# Side-chain changes in a minibinder against bacterial ferritin

Target, a bacterial ferritin sequence (possibly a single domain): MAVAKQKATLDQKAAELFAENINMMVPYYLMASYAYYKQDDPIFSDDFFDAMAKTMLERWDDIEHMHKVYISKNDLQAGTFLGGYPTRVEGALRSLRSGRSKRT

Starting binder, 89 residues: MEEEFKKLVEKIEKIKDPILAKLIAIIAIEIYEEKLEKFKANAEKLGFSKEDAEEVERSYKISIAKLYKLRRWLTLRIKELEEKLKLNN

A model of the two together, with the target as the first chain:
């Protein structure tokens, strides 16, 4: 019997990244929020996205990032859309989906 | 307000045509986003404290978030029906 090796989902890869650097939750939440609310085409499972919001709220004081200003505790608490996004989020999201970051 | 919101969601969920249901959910999002913005613009004039205004805003945001989840659920329902039609044809 051969067990097919499952690809790691973006949920799993992102969770590993956040465990190493919680600040990365900021750019990924911005991308995830944009994909969900603006595009109706989410990059994360709904459960993972909701868990991200809860973790960010619980550990808010531990998170430092230049784009943190785009995310409020009120938005995380309500589990809702954001008032705005940095201009690069759409391009970053396209790169994430296409795998263009394969260059190092 | 919460009772009216629950009835709105129930009505949308009962619509048999999921494309129509999704269009109505989008309209409901627009209406509630407008209600939130009007409240934000008028809260001080209406005598709300900062803390009370923030609670009302949070309540609106929670309702809007539920409407976005309903929109996503309808999107998935439409995709499932499209896949069934493709497989049956």
């Amino acid at each position: 019997m051969a067990v097919a090796k499952q690809k790691a989902t973006l949920d799993q890869k992102a969770a590993e990244l956040f465990a190493e650097n919680i600040n990365m939750m900021v750019p990924y939440y911005l991308m995830a929020s944009y994909a969900y609310y603006k595009q109706d085409d989410p990059i994360f499972s709904d459960d993972f996205f909701d868990a991200m919001a809860k973790t960010m709220l619980e550990r808010w004081d531990d998170i430092e990032h230049m784009h943190k200003v785009y995310i409020s505790k009120n938005d995380l608490q309500a589990g809702t859309f954001l008032g705005g996004y940095p201009t690069r989020v759409e391009g970053a999201l396209r790169s994430l989906r296409s795998g263009r970051s394969k260059r190092t | 307000m919460e009772e009216e919101f629950k009835k709105l969601v129930e009505k949308i969920e009962k619509i048999k045509d999921p494309i129509l249901a999704k269009l109505i959910a989008i309209i409901a999002i627009e209406i509630y986003e407008e209600k939130l913005e009007k409240f934000k613009a008028n809260a001080e004039k209406l005598g709300f404290s900062k803390e009370d205004a923030e609670e009302v805003e949070r309540s609106y945001k929670i309702s809007i978030a539920k409407l976005y989840k309903l929109r996503r659920w309808l999107t998935l329902r439409i995709k499932e029906l499209e896949e069934k039609l493709k497989l049956n044809n």

The site on the target includes the aromatic residues Y36, Y37 and F81, the acidic residues D40, D46, D50 and D75, and the stretch from N74 to L82, which runs from a helix into a loop. The binder faces it mainly with helix 3 and partly with helix 2.

All structures and binding effects described here are computed, not measured. Each step changes the binder and is compared with the parent, the best design up to that point.

## 1. R71T

Binder R71, in helix 3, hydrogen-bonds to the backbone of target Y36 and Y37 and packs against target D40, with which it forms a salt bridge. With threonine here, predicted binding is greatly reduced, and the complex cannot be modelled reliably. A short, neutral side chain probably can neither reach that backbone nor pair with the acid.

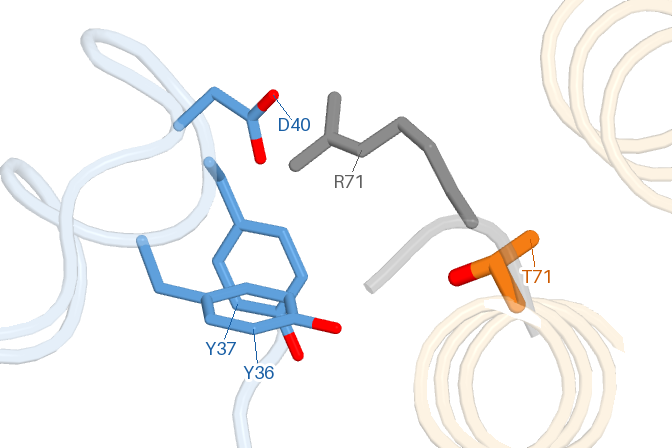
R71T beside target Y36, Y37 and D40, with the old side chain gray, the new one orange and target residues blue. Each close-up shows one of several predicted models, with close polar atoms joined by dashes; a bond that most other predictions lack is treated as absent in the text.

## 2. K61R

Binder K61, in helix 3, forms a salt bridge with target D75, packs against target T80 and makes a backbone hydrogen bond with it. The arginine variant is inferior by the score, and its placement is uncertain. The charge is retained, so the bulkier, flatter tip may fit this spot less well.

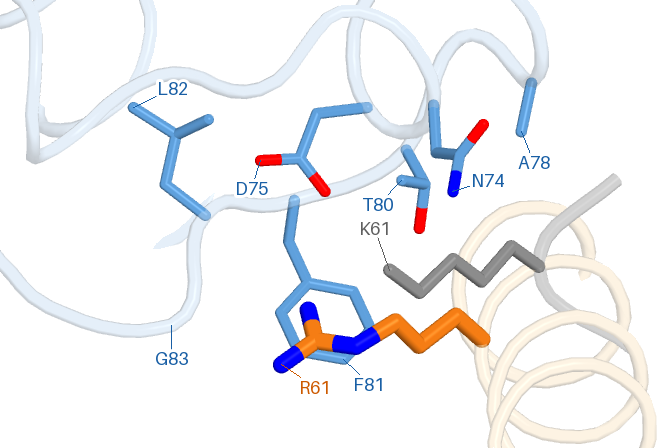
K61R near target N74, D75, A78 and T80.

## 3. Y60F

Y60 lies in binder helix 3 without lasting contact with the target. Removing its hydroxyl leaves predicted binding essentially unchanged. F60 makes no lasting contact either, and the change is not kept.

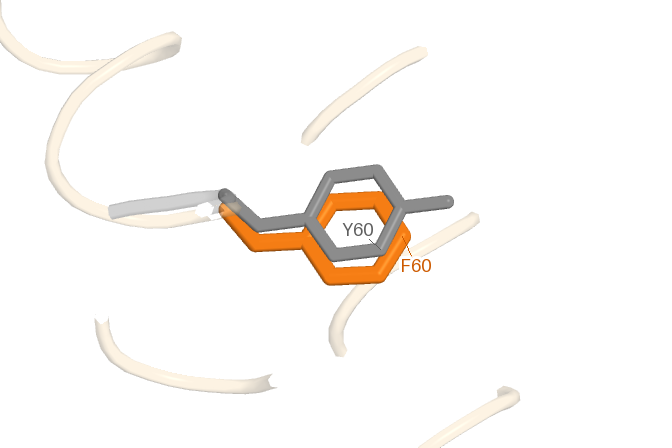
Y60F, with no target residue close enough to draw.

## 4. K86L

Binder K86, near the end of helix 3, has no stable partner on the target. The leucine variant is level with the parent by the score. It too stays clear of the target, which likely explains why the lost charge matters little. The parent is retained.

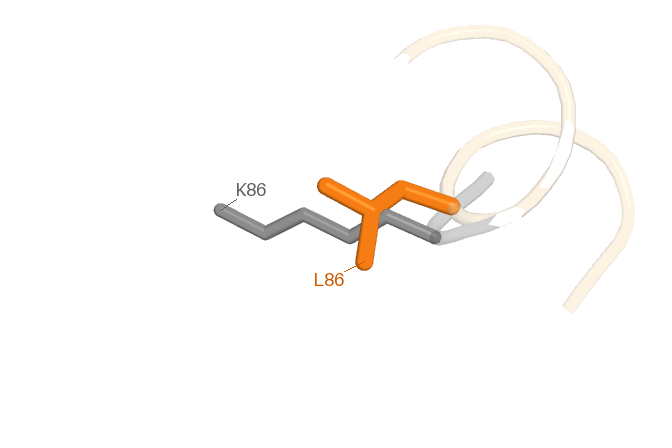
K86L, with no target residue in range.

## 5. E33I and Y68F

Binder E33, in helix 2, only grazes target F81, while binder Y68, in helix 3, packs against target Y37 and F81. Together the changes sharply reduce predicted binding and leave no dependable model of the complex. Both remove polar groups, but their effects cannot be separated.

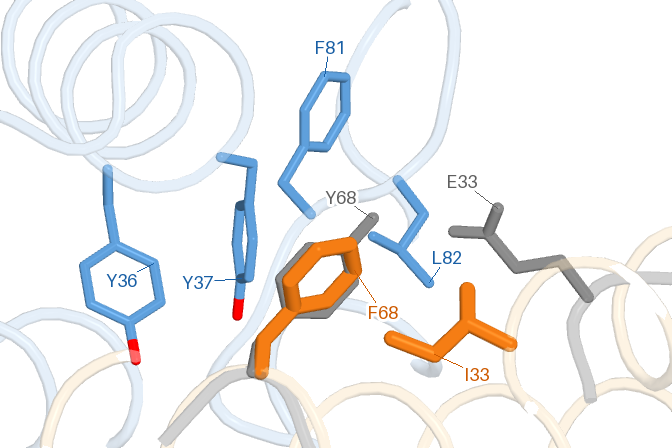
Y68F and E33I near target Y36, Y37, F81 and L82.

## 6. K61A

Alanine truncates the binder lysine that engages target D75 and T80. Predicted binding is reduced, and the binder has no well-defined position. Taken with K61R, this suggests that the site favors both the charge and the slender shape of lysine.

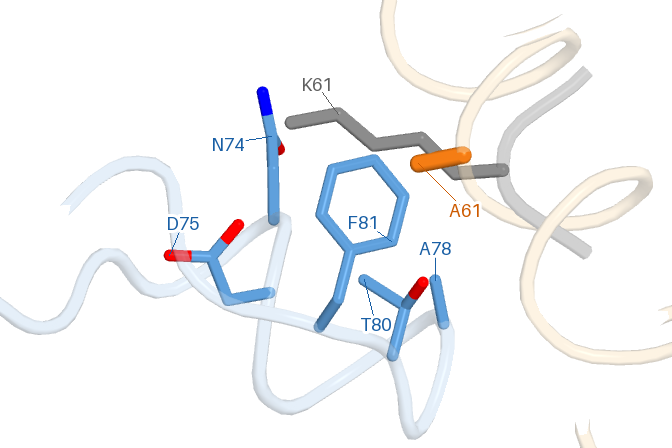
K61A near target N74, D75, A78 and T80.

## 7. R72T

Binder R72, in helix 3, lies against target Y36 and P42. Threonine is inferior by the score and yields no trustworthy arrangement of the chains. It is probably too short to cover those rings, and it removes a positive charge from an acidic neighborhood.

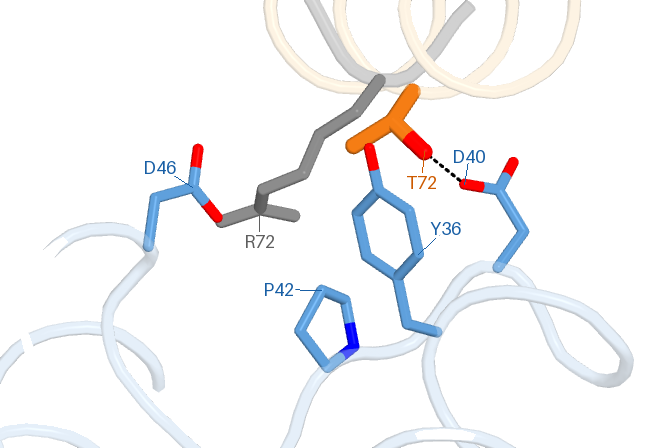
R72T beside target Y36, D40, P42 and D46.

## 8. A65V and R71A

Binder A65, in helix 3, rests on target T80, and binder R71 engages target Y36, Y37 and D40. The double variant is far inferior by the score, with an unresolved binding mode. Given step 1, losing the arginine could suffice to explain this, so the effect of valine remains unknown.

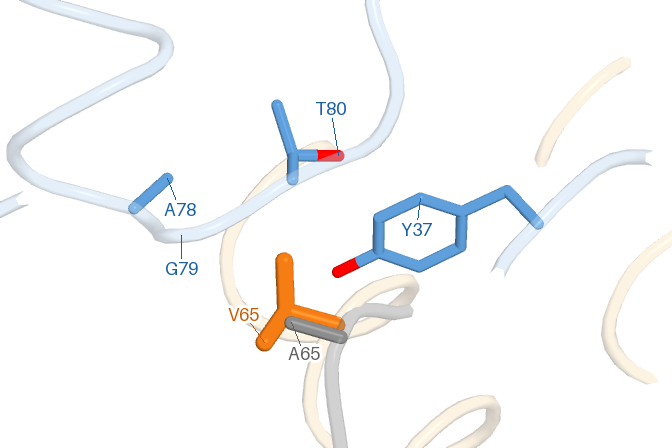
A65V near target Y37, A78, G79 and T80.

## 9. K38I

Binder K38, in helix 2, makes no consistent contact with the target. Predicted binding stays about the same with isoleucine, which also remains outside the interface. The change is not carried forward.

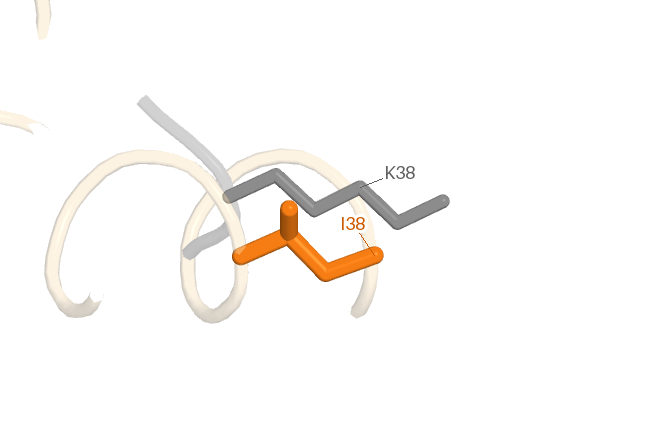
K38I, with no target residue near enough to show.

## 10. K22L and A65S

Binder K22, in helix 2, forms a salt bridge with target D40, and binder A65 sits against target T80. The pair reduces predicted binding, and the docking becomes uncertain. Leucine cannot form the salt bridge, and serine puts a hydroxyl into a close contact. Either could be responsible.

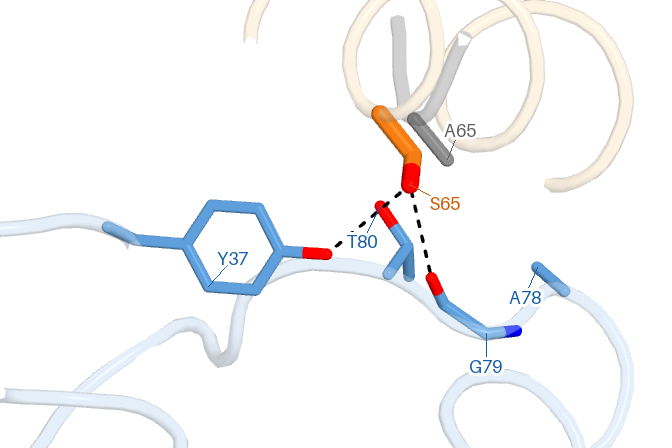
A65S near target Y37, A78, G79 and T80.

## 11. Y68I

This change replaces the binder ring that packs against target Y37 and F81. The variant is inferior by the score and cannot be placed with confidence. A branched aliphatic side chain probably matches these aromatic neighbors less well than tyrosine, although the lost hydroxyl may also count.

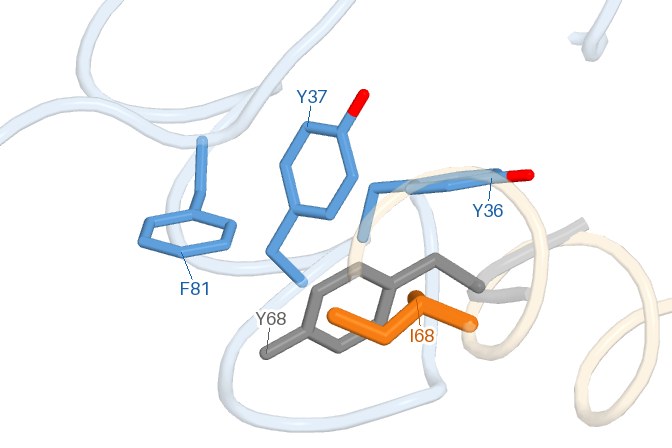
Y68I beside target Y36, Y37 and F81.

## 12. L36I

Binder L36, in helix 2, makes marginal contact with target F81. With isoleucine, predicted binding is effectively unchanged. That contact fades and binder R58 gains a hydrogen bond to target N74, but neither seems to carry much weight. The starting design remains the parent.

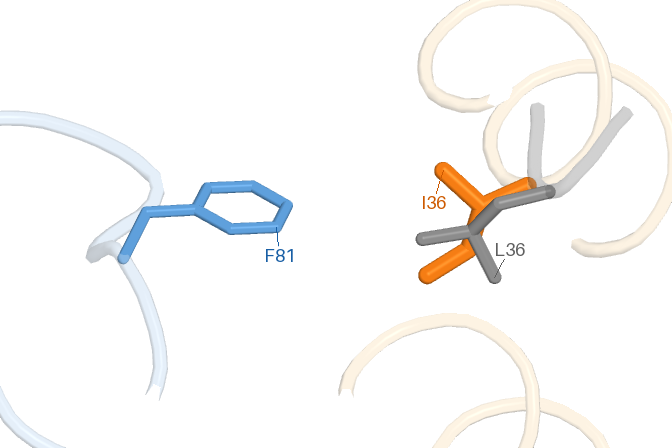
L36I near target F81.

## 13. R58F

Binder R58, in helix 3, only brushes target N74, Q77 and A78. Phenylalanine improves predicted binding, and this variant becomes the parent. F58 packs against target Q77 and A78, and binder K61 gains a hydrogen bond to target N74. A rigid ring probably covers this uncharged patch of helix better than a flexible, charged arginine.

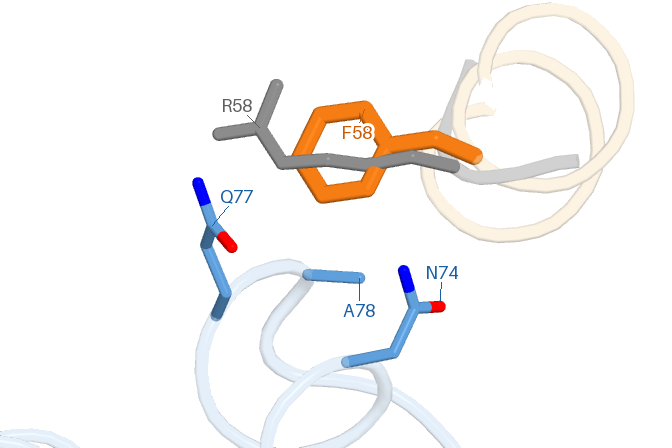
R58F beside target N74, Q77 and A78.

## 14. R72D

Aspartate replaces the binder arginine that lies on target Y36 and P42. Predicted binding is greatly reduced, and no reliable complex emerges. Like threonine, aspartate is short, and it also brings a negative charge near target D40 and D46. Repulsion may explain why the penalty here is the larger one.

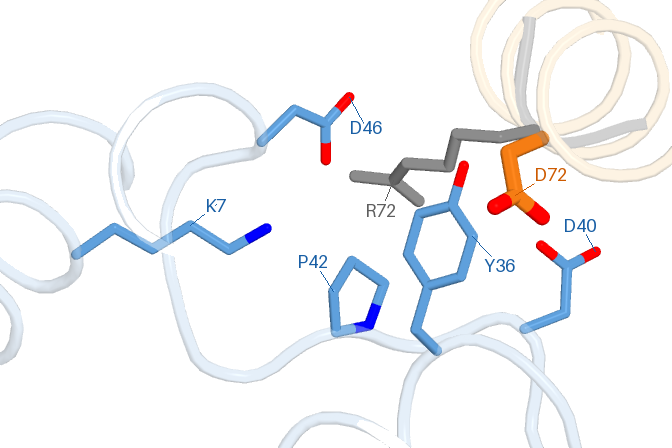
R72D laid onto the parent's pose, near target Y36, D40, P42 and D46.

## 15. E33Y

Binder E33 is at the interface edge, in slight contact with target F81. The tyrosine variant is superior by the score and is adopted as the parent. Y33 packs against target L82, and nearby contacts shift. Binder K61 moves its packing from target T80 to L82, binder I64 from F81 to L82, and binder A65 from T80 to G79. The gain may reflect this new fit against the loop, or the removal of an acid facing a largely acidic site.

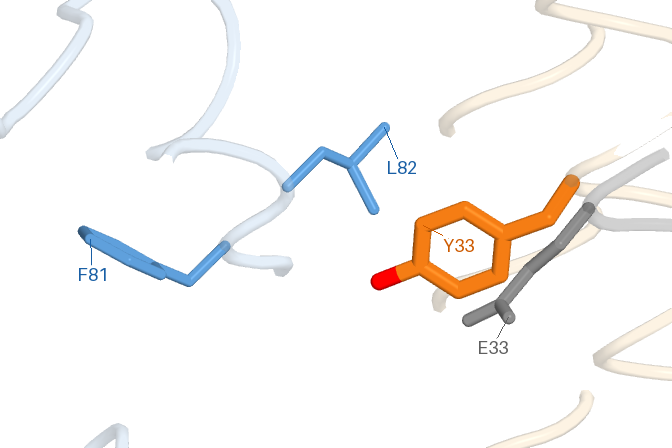
E33Y near target F81 and L82.

## 16. R71K and L76E

Binder R71 bonds to target D40 and the backbone of Y36 and Y37, while binder L76, also in helix 3, just reaches target D46. The variant is far inferior by the score and is discarded.

K71 still packs against target D40 but loses the salt bridge and the backbone hydrogen bonds, and E76 makes no lasting contact. Binder R72 switches a salt bridge from target D46 to D40, and binder F58 loses its packing on target N74. Lysine probably cannot reproduce the bonding of arginine's broad guanidinium group, but the new acid near D46 may share the blame.

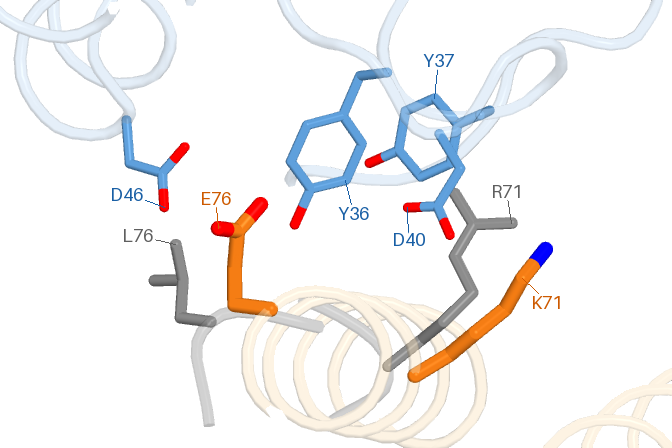
R71K and L76E near target Y36, Y37, D40 and D46.

## 17. Y33K and I62K

Binder Y33 packs against target L82, and binder I62, in helix 3, against target A78. With both lysines, predicted binding is improved, and the changes are kept. K33 has only slight contact with target L82. K62 maintains the packing on target A78, which binder K61 now joins.

These contacts do not clearly explain the gain. Added positive charge may suit the acidic site, but neither lysine forms a salt bridge and neither is tested alone. The ring at binder position 33 is evidently dispensable in this combination.

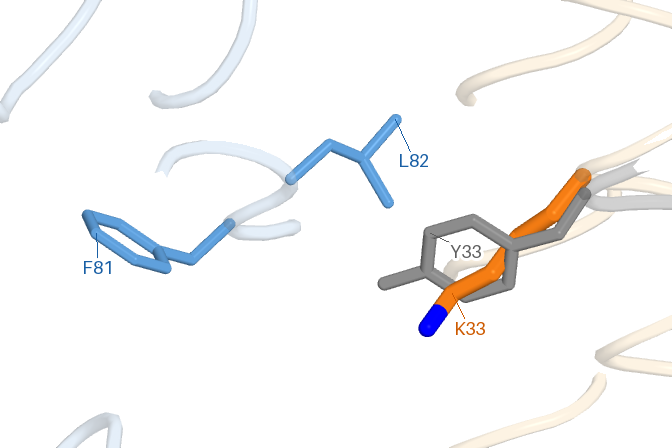
Y33K near target F81 and L82.

## Final design and preferences of the site

The best design is the product of step 17. It differs from the start by E33K, R58F and I62K, is far superior to it by the score, and has a confidently predicted interface.

Final binder: MEEEFKKLVEKIEKIKDPILAKLIAIIAIEIYKEKLEKFKANAEKLGFSKEDAEEVEFSYKKSIAKLYKLRRWLTLRIKELEEKLKLNN

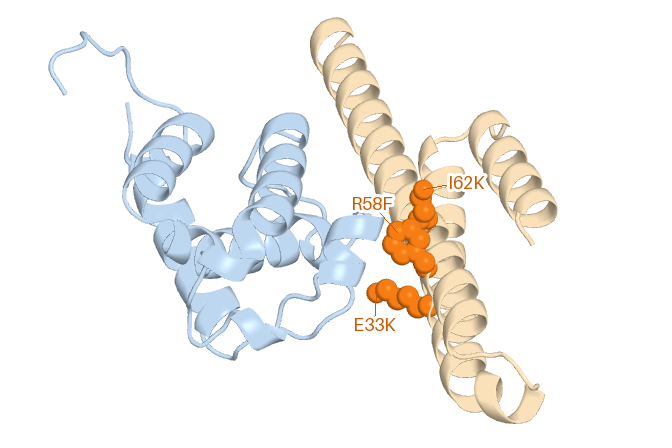
The final complex, with the target pale blue, the binder pale orange and the side chains that differ from the start as orange spheres.

The predictions favor long, basic side chains facing the target's acids. Binder position 71 appears to need arginine, which engages target D40 and the backbone of Y36 and Y37, since every variant lacking it is far inferior by the score. Binder R72 covers target Y36 and P42 and pairs with D46. At binder position 61, facing target D75, lysine is preferred to both arginine and alanine. Binder K22 and T75 also contact target D40, and binder K69 pairs with target D50, though none of these is tested individually.

On the uncharged surfaces, the predictions favor binder Y68 against target Y37 and binder F58 against target N74, Q77 and A78. Binder I64 and A65 meet the target loop at L82 and G79, and the lysines at binder positions 33 and 62 are favorable as a pair.

The predictions argue against shortening the binder's basic residues at 61, 71 and 72, placing an acid at 72, or exchanging the ring at 68 for isoleucine. Even swaps that preserve charge call for caution. The changes tried at binder positions 36, 38, 60 and 86, at or beyond the interface edge, offer no predicted benefit.